# Computational redesign of a helical minibinder against a Burkholderiaceae diguanylate cyclase

The target is a diguanylate cyclase from Burkholderiaceae, possibly a single domain of it.

Target sequence: MGMPNEQFLATQETRRSGLKALRAALLQVHKEVIGYDRAQYERLNGPIPAGLFVQLVTEDNYFRWLDPLSRLIIEIDEELESKEHHDDTCRAVGRAAEKLFSDGADPAFRKRYQEALQDESGVIVAHGRLMSVIGQLRQLP

Starting binder: NKEKKKKKKELEEEIERLEKELAVLKRLLRILRRQYRRSRARREEEDDKKEKKKESSSDDDDMLIRKIVFIQQEIMSLEEKLKKVKKKKKKV

Backbone model:
């Protein structure tokens, strides 16, 4: 029968689904915030020439406050590509995501993110969905 | 009718364009992720040997991480767009 093996496989698939949902929610927040940041940058500096935005996002200090979010997304990617998972990975990743978006977060990230939340409905919507996913993920075994 | 057939053909062409763009981005993503894993493995080996070179490697990884995340965003956006276009074609 292999009851522990079946339960183990089902639990791992639930954890993978949770990580995928969290990754998607984080990417959506990143997309909305980058759109907001781009608009702010263009207000200050004029329109970004076609094709140069990727270079700016990767190289310009103006966008580096997003690095804690980008690092979290990459860690989830690496967990999803790994064939072995630690049992507590989903909870640990969920706690890291919650910490990033709370009072204990990186001060530069928190300040800029709260400004985006106040100014953009797209960010507000993406944030709400992210908080829901974080809550669900922290409830997983 | 002719209008319906023309619209369906236009949607099929858009689907093909999006699928080609997705394939290119997914190939690039695989390359960049391999590069990131190679850099990460090198960093872990240096830590095991207790070498004192760390800060400059971290900056290179951050740039690579930013590229990878941006491409993942683009892939997600294109996949959503592709889903919508396929839905439109079905309704025609």
């Amino acid at each position: 029968m292999g009851m522990p093996n079946e339960q183990f496989l089902a639990t791992q698939e639930t954890r993978r689904s949770g990580l995928k949902a969290l990754r998607a929610a984080l990417l959506q927040v990143h997309k909305e915030v980058i759109g907001y940041d781009r608009a702010q940058y263009e207000r200050l500096n004029g329109p970004i020439p076609a094709g140069l935005f990727v270079q700016l996002v990767t190289e310009d200090n103006y966008f580096r406050w997003l690095d804690p979010l980008s690092r979290l997304i990459i860690e989830i990617d690496e967990e999803l590509e790994s064939k072995e998972h630690h049992d507590d990975t989903c909870r640990a990743v969920g706690r890291a995501a919650e910490k990033l978006f709370s009072d204990g977060a990186d001060p530069a990230f928190r300040k800029r993110y709260q400004e985006a939340l106040q100014d953009e409905s797209g960010v507000i919507v993406a944030h709400g969905r992210l908080m829901s996913v974080i809550g669900q993920l922290r409830q997983l075994p | 009718n002719k209008e319906k057939k023309k619209k369906k053909k236009e949607l099929e062409e858009e689907i093909e364009r999006l699928e080609k763009e997705l394939a290119v981005l997914k190939r690039l993503l695989r390359i960049l992720r391999r590069q990131y894993r190679r850099s990460r493995a090198r960093r872990e080996e240096e830590d095991d040997k207790k070498e004192k070179k760390k800060e400059s490697s971290s900056d290179d990884d951050d740039m690579l991480i930013r590229k990878i995340v941006f491409i993942q965003q683009e892939i997600m956006s294109l996949e959503e767009k592709l889903k919508k276009v396929k839905k439109k074609k079905k309704k025609v």

Every structure and every binding outcome described here was computed; none was measured in a laboratory.

## 1. Q73→T and E74→M

Two neighbors in the binder's second helix changed together, Q73→T and E74→M. The likely effect of the pair was stronger binding, by the model's prediction, so both were carried forward into the best design so far. Q73 had hydrogen-bonded to the target's H30 and packed against H30 and K31. T73 gave up that hydrogen bond but kept the packing and added the target's L27. Position 74 had no steady contact before or after. A smaller side chain with a methyl group may simply fit better beside L27, though the two replacements were never separated.

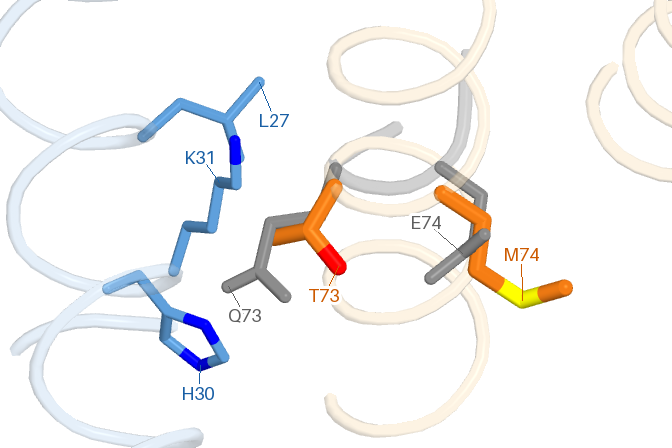
Q73→T, with the old side chain in gray, the new one in orange and the target's L27, H30 and K31 in blue. Here and below, any dashes link polar atoms that lie close in one sampled model; the description keeps to bonds found in a majority of the models.

## 2. Y36→H, M63→R and M76→K

One replacement fell in the first helix, Y36→H, and two in the second, M63→R and M76→K. The model predicted essentially unaltered binding to the target, and the best design so far stayed as it was. Y36 had packed on the target's I74 and E78; H36 kept only a hydrogen bond to E78. R63 held on to the target's E59 and added a salt bridge with it, which suits an acidic neighbor. K76 still lay against L27 and Q28 but lost K31, a residue of its own charge. These gains and losses may have offset one another.

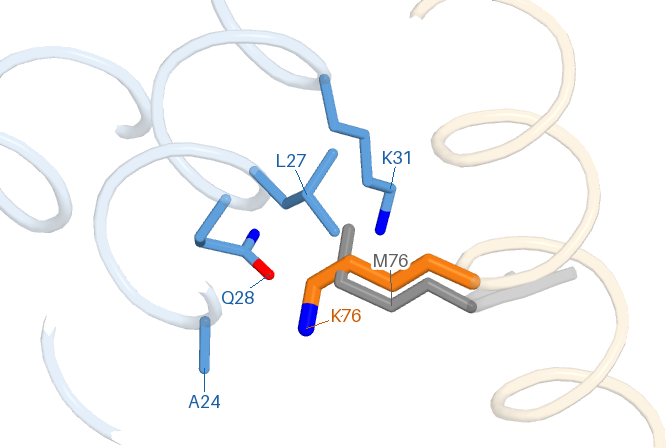
M76→K beside the target's A24, L27, Q28 and K31.

## 3. D62→Q, R66→E and Q72→P

All three replacements sat in the second helix: D62→Q, R66→E and Q72→P. The combination seemed to hurt binding badly, according to the prediction, and was dropped. Before it, D62 formed a salt bridge with the target's R71, R66 paired with the target's D67 and hydrogen-bonded to the backbone of T58, and Q72 hydrogen-bonded to R23 and D77. Afterwards the model could not place the binder with any confidence, so there are no new contacts to compare. Proline is known to disrupt helices, and R66→E puts a negative charge where a positive one had faced D67. Either could be responsible.

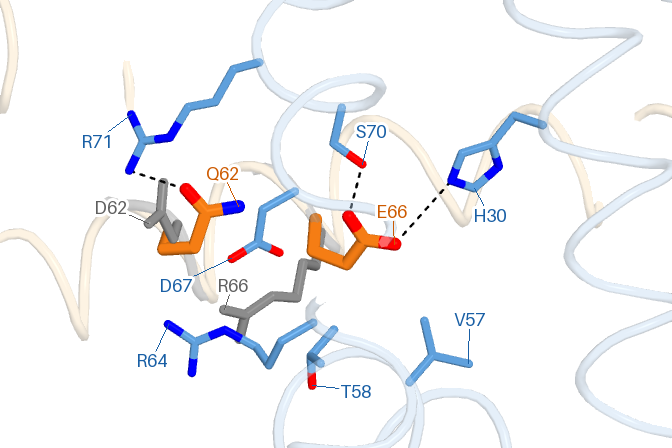
R66→E and D62→Q near the target's H30, V57, T58, R64, D67, S70 and R71.

## 4. R33→Y, D59→A and S77→A

This round paired R33→Y in the first helix with D59→A and S77→A in the second. With these engineered in, the target was expected to find the binder an unchanged partner, and none of the three was kept. R33 had made salt bridges with the target's E78 and E81. Y33 turned to other neighbors, packing on I74 and D77 and hydrogen-bonding to D77. D59 had only grazed the target's R64, so little was lost there, and A77 rested on K31 much as the serine had. Tyrosine can both pack and hydrogen-bond, which may be how it made up for the missing charge.

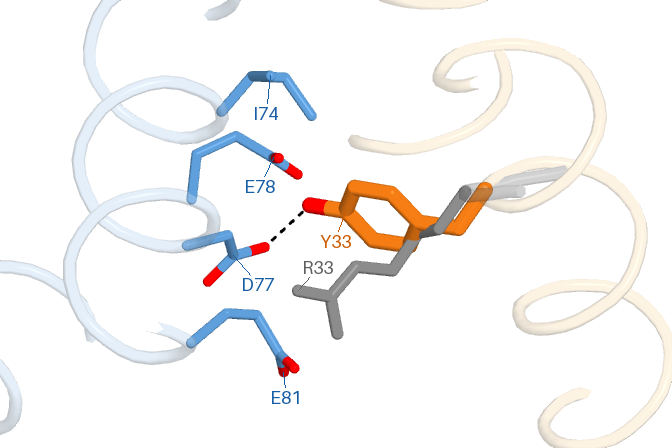
R33→Y near the target's I74, D77, E78 and E81.

## 5. R33→K and Q72→K

Here a lysine went into each helix, R33→K and Q72→K. The predicted direction for binding was neither upward nor downward, and the best design so far stood. K33 kept the salt bridge with the target's E81 and exchanged the one with E78 for one with D77. K72 also formed a salt bridge with D77 and still packed on L27, but its charge now sat close to the target's R23, where Q72 had made a hydrogen bond. Attraction to D77 and repulsion from R23 may roughly cancel.

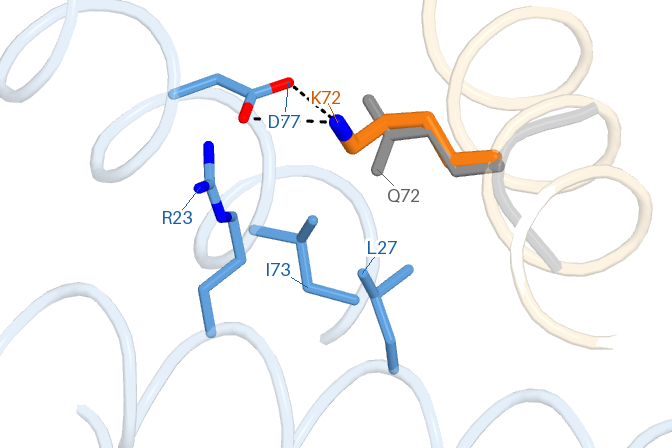
Q72→K near the target's R23, L27, I73 and D77.

## 6. F70→Y and S77→D

Both replacements were in the second helix, F70→Y and S77→D. Their likely effect was binding neither stronger nor weaker, as modelled, and neither was carried forward. F70 sat among the target's I34, F53, V54 and V57, and Y70 packed on the same four. The two rings are nearly the same size, which probably explains why the extra hydroxyl changed so little. D77 gained a salt bridge with the target's K31, where the serine had made only slight contact, yet this brought no predicted benefit.

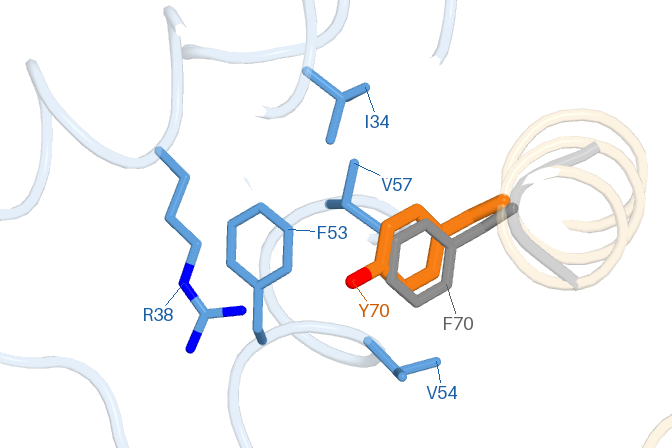
F70→Y among the target's I34, R38, F53, V54 and V57.

## 7. D62→V, R66→V and E80→D

Three charged residues of the second helix were replaced: D62→V, R66→V and E80→D. Model output showed severely impaired binding to the target, and the set was rejected. V62 only brushed against R64, D67 and R71, without the salt bridge that D62 had made with R71. V66 packed on the target's V57 and T58 but lost both the salt bridge with D67 and the hydrogen bond to the T58 backbone. D80 kept its predecessor's salt bridge with K31. The likeliest reason is that valine cannot replace the polar contacts lost at 62 and 66, though this round cannot say which loss mattered more.

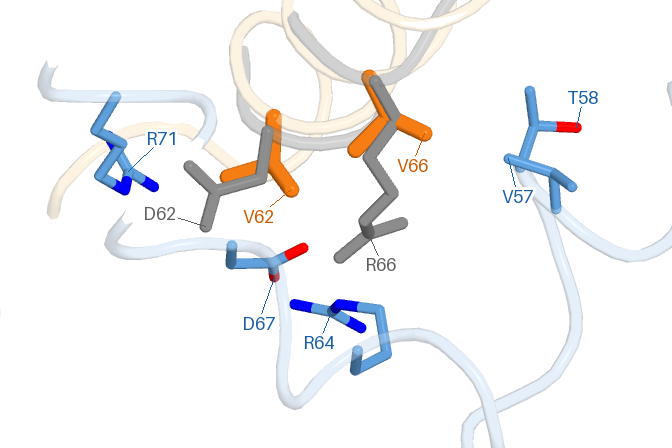
R66→V and D62→V near the target's V57, T58, R64, D67 and R71.

## 8. R33→N, R40→F and R66→Q

Three arginines were exchanged, R33→N and R40→F in the first helix and R66→Q in the second. The trio seemed to hurt binding, again by prediction, and was left out. N33 touched nothing steadily, so the salt bridges with the target's E78 and E81 were gone. F40 lost its salt bridge with E75 and only skimmed E78. Q66 stayed busy, hydrogen-bonding to D67, S70 and the backbone of F63, but it carried no charge to pair with D67. The loss of three positive charges facing an acidic stretch of the target is a plausible cause; the share of each is unknown.

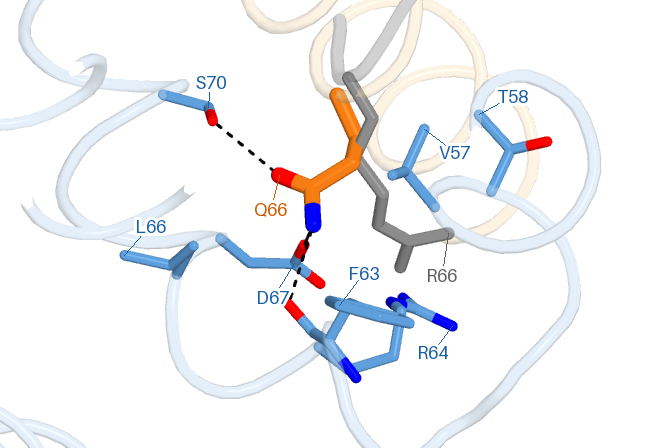
R66→Q near the target's V57, T58, F63, R64, L66, D67 and S70.

## 9. V69→L and E80→R

Two more second-helix positions changed, V69→L and E80→R. Engineered into this binder, they were predicted to make it a looser partner for the target, so the best design so far was retained. L69 packed on the same target residues as V69 had: H30, S70, I73 and I74. At position 80 the change was sharper, because E80 had formed a salt bridge with the target's K31 and R80 placed a second positive charge beside it. That repulsion is the more visible problem, although the larger side chain at 69 cannot be cleared.

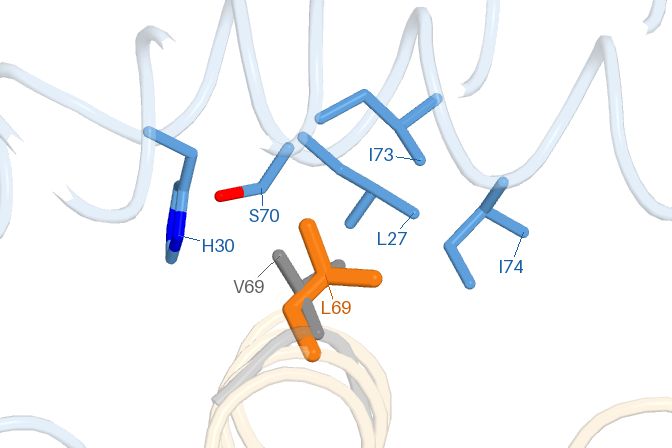
V69→L near the target's L27, H30, S70, I73 and I74.

## 10. K67→S and Q72→R

The second helix took two replacements, K67→S and Q72→R. The predicted effect on binding had no direction, up or down, and neither was adopted. K67 had packed on the target's T58, which the shorter S67 scarcely reached. R72 behaved much as lysine had at this position, packing on L27 and pairing with D77 while sitting close to the like-charged R23. The same trade of attraction for repulsion may apply.

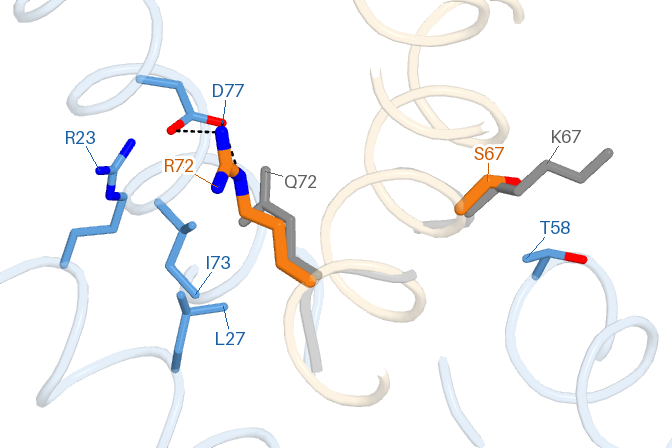
Q72→R and K67→S near the target's R23, L27, T58, I73 and D77.

## 11. D62→N and E80→D

Two acidic residues of the second helix were altered, D62→N and E80→D. The likely effect, by computation, was binding neither stronger nor weaker, and the best design so far did not change. N62 lost the salt bridge with the target's R71 and made only light contact with R71 and D67. It also removed a negative charge from beside D67, which may have compensated. D80, one carbon shorter than glutamate, still formed the salt bridge with K31.

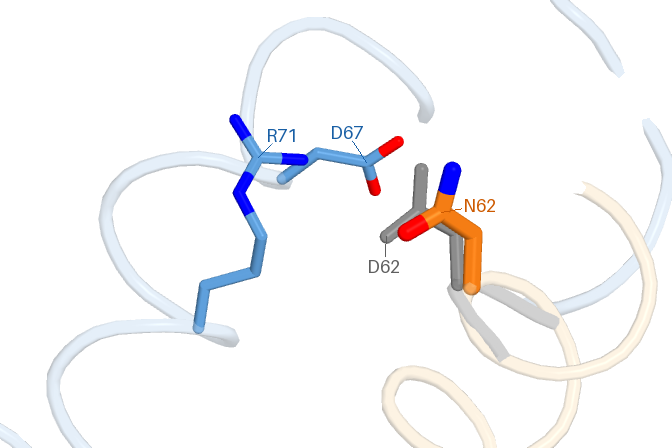
D62→N near the target's D67 and R71.

## 12. D62→Y and T73→V

D62→Y and T73→V were both made in the second helix. The model's output was unaltered binding to the target, and both were set aside. Y62 swapped the salt bridge with the target's R71 for packing on R71 and D67. V73 kept H30 and K31 but no longer packed on L27. Valine and threonine are close in shape, so a small difference at 73 is unsurprising.

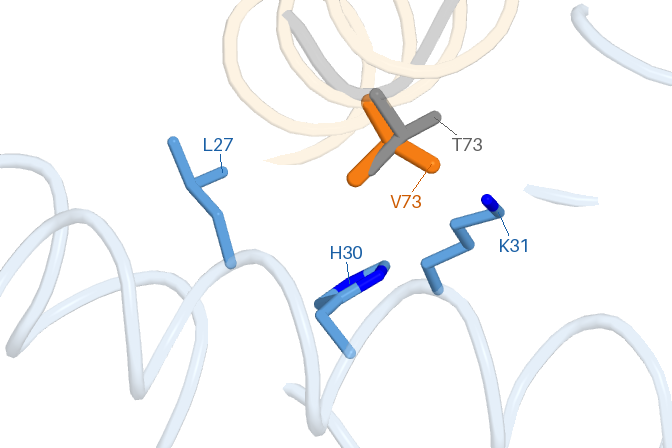
T73→V near the target's L27, H30 and K31.

## 13. R66→V and I68→P

Two second-helix residues were replaced, R66→V and I68→P. Together they seemed to hurt binding in the prediction, and they were discarded. V66 packed on the target's S70 and lost R66's salt bridge with D67 and hydrogen bond to the T58 backbone. P68 had no steady contact, whereas I68 had packed on I74. Salt bridges from the first helix, at R33, R37 and R40, were lost as well. A proline inside a helix could shift the whole binder, but the loss of R66 may weigh just as much.

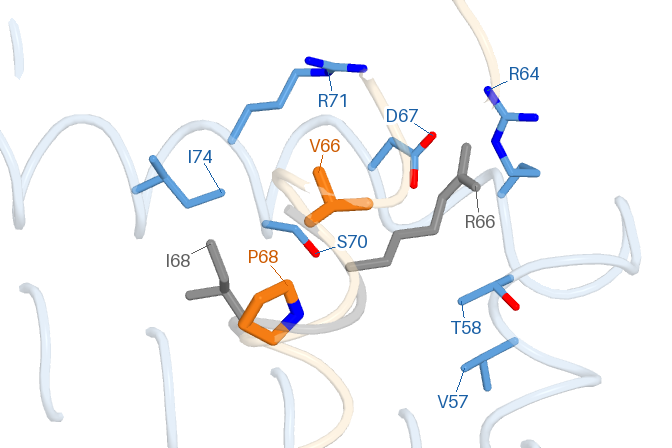
R66→V and I68→P near the target's V57, T58, R64, D67, S70, R71 and I74.

## 14. R37→K, V69→A and Q72→K

R37→K changed the first helix, V69→A and Q72→K the second. The target was predicted to find the result an unchanged partner, and nothing was carried forward. K37 moved its salt bridge from the target's E78 to E81. A69 kept S70 but lost H30, I73 and I74, as expected of a smaller side chain. K72 packed on L27, I73 and D77 and formed a salt bridge with D77, again near R23. The contacts do not show clearly why the losses at 69 cost so little.

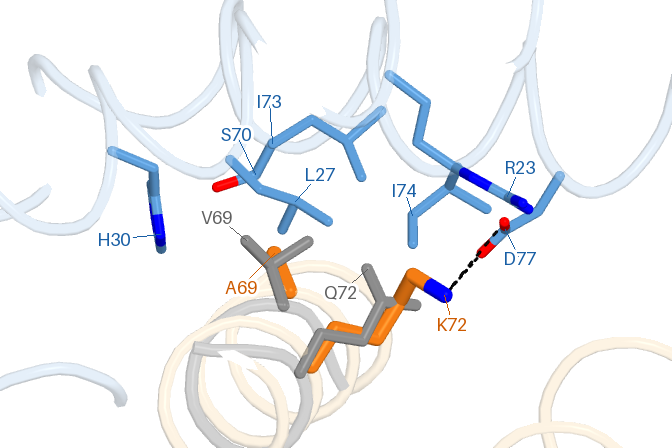
Q72→K and V69→A near the target's R23, L27, H30, S70, I73, I74 and D77.

## 15. R40→M, Q72→L and M76→L

One first-helix replacement, R40→M, joined two in the second helix, Q72→L and M76→L. The predicted direction for binding was upward, and all three entered the best design so far. M40 gave up a salt bridge with the target's E75 and touched nothing steadily. L72 lost the hydrogen bonds to R23 and D77 but packed on L27 and D77, while L76 packed on L27 and Q28. Two leucines beside the greasy L27 may account for the gain, though the three changes were not tested apart.

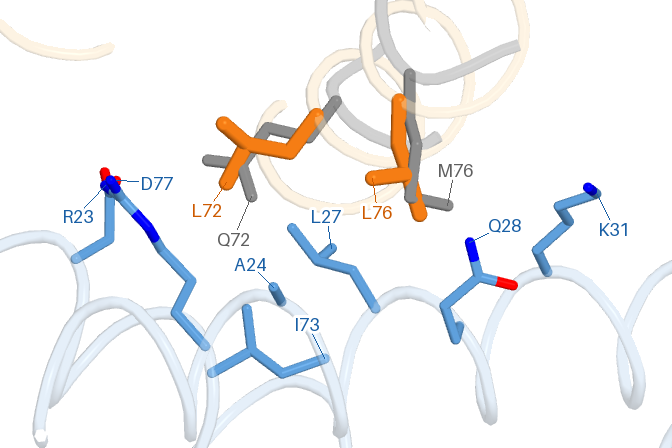
Q72→L and M76→L near the target's R23, A24, L27, Q28, K31, I73 and D77.

## 16. S57→T and V69→A

The last round combined S57→T and V69→A, both in the second helix. Their likely effect was binding neither stronger nor weaker, as predicted, so the best design so far remained in place. Position 57 had no steady contact with either residue. V69 had packed on the target's H30, S70 and I73, and A69 kept only S70. As before, the contacts alone do not explain why this loss mattered so little.

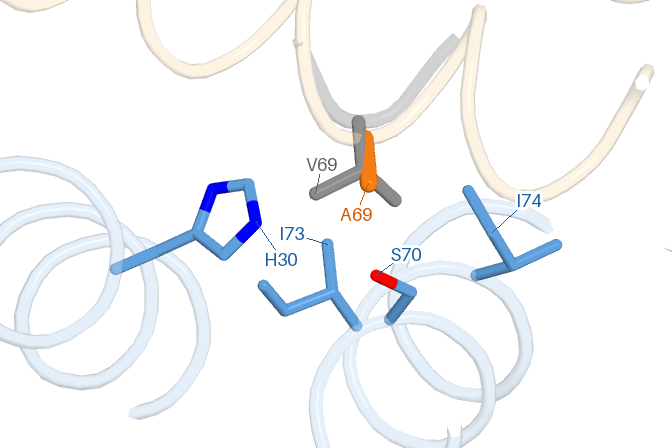
V69→A near the target's H30, S70, I73 and I74.

The overall best is therefore the design from round 15, which carries Q73→T, E74→M, R40→M, Q72→L and M76→L. It was predicted to bind far better than the starting binder.

Final binder: NKEKKKKKKELEEEIERLEKELAVLKRLLRILRRQYRRSMARREEEDDKKEKKKESSSDDDDMLIRKIVFILTMILSLEEKLKKVKKKKKKV

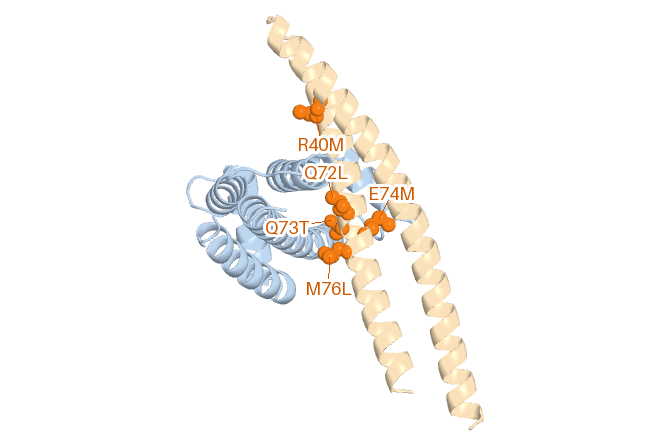
The whole final complex, with the target in pale blue, the binder in pale orange and the side chains that differ from the start as orange spheres.

## What this target wants from a binder

The predictions favor a second helix that carries most of the interface, with a first helix adding positive charge. The strongest case is R66, which reaches the target's D67 and the T58 backbone. Every round that replaced it, with glutamate, glutamine or valine, was predicted to be worse, though always alongside other changes. A long, positively charged side chain is the safest choice there.

Around the target's L27, positions 72, 73 and 76 favor compact or greasy side chains: threonine at 73 and leucines at 72 and 76 all arrived in improved designs, though never alone. Lysine or arginine at 72 was merely tolerated. Position 70 needs a large aromatic ring for the pocket formed by I34, F53, V54 and V57; phenylalanine and tyrosine looked equivalent.

Position 80 favors an acid to pair with the target's K31, and aspartate served as well as glutamate. Arginine there is best avoided, with some doubt, since V69→L came with it. In the first helix, position 33 accepted lysine or tyrosine facing the target's acidic residues, while asparagine appeared only in a weaker combination. Positions 62 and 69 were more forgiving: asparagine or tyrosine passed at 62, and alanine at 69.

Finally, the predictions advise against proline within the second helix. Both rounds that included one fared worse, although R66 was also changed each time.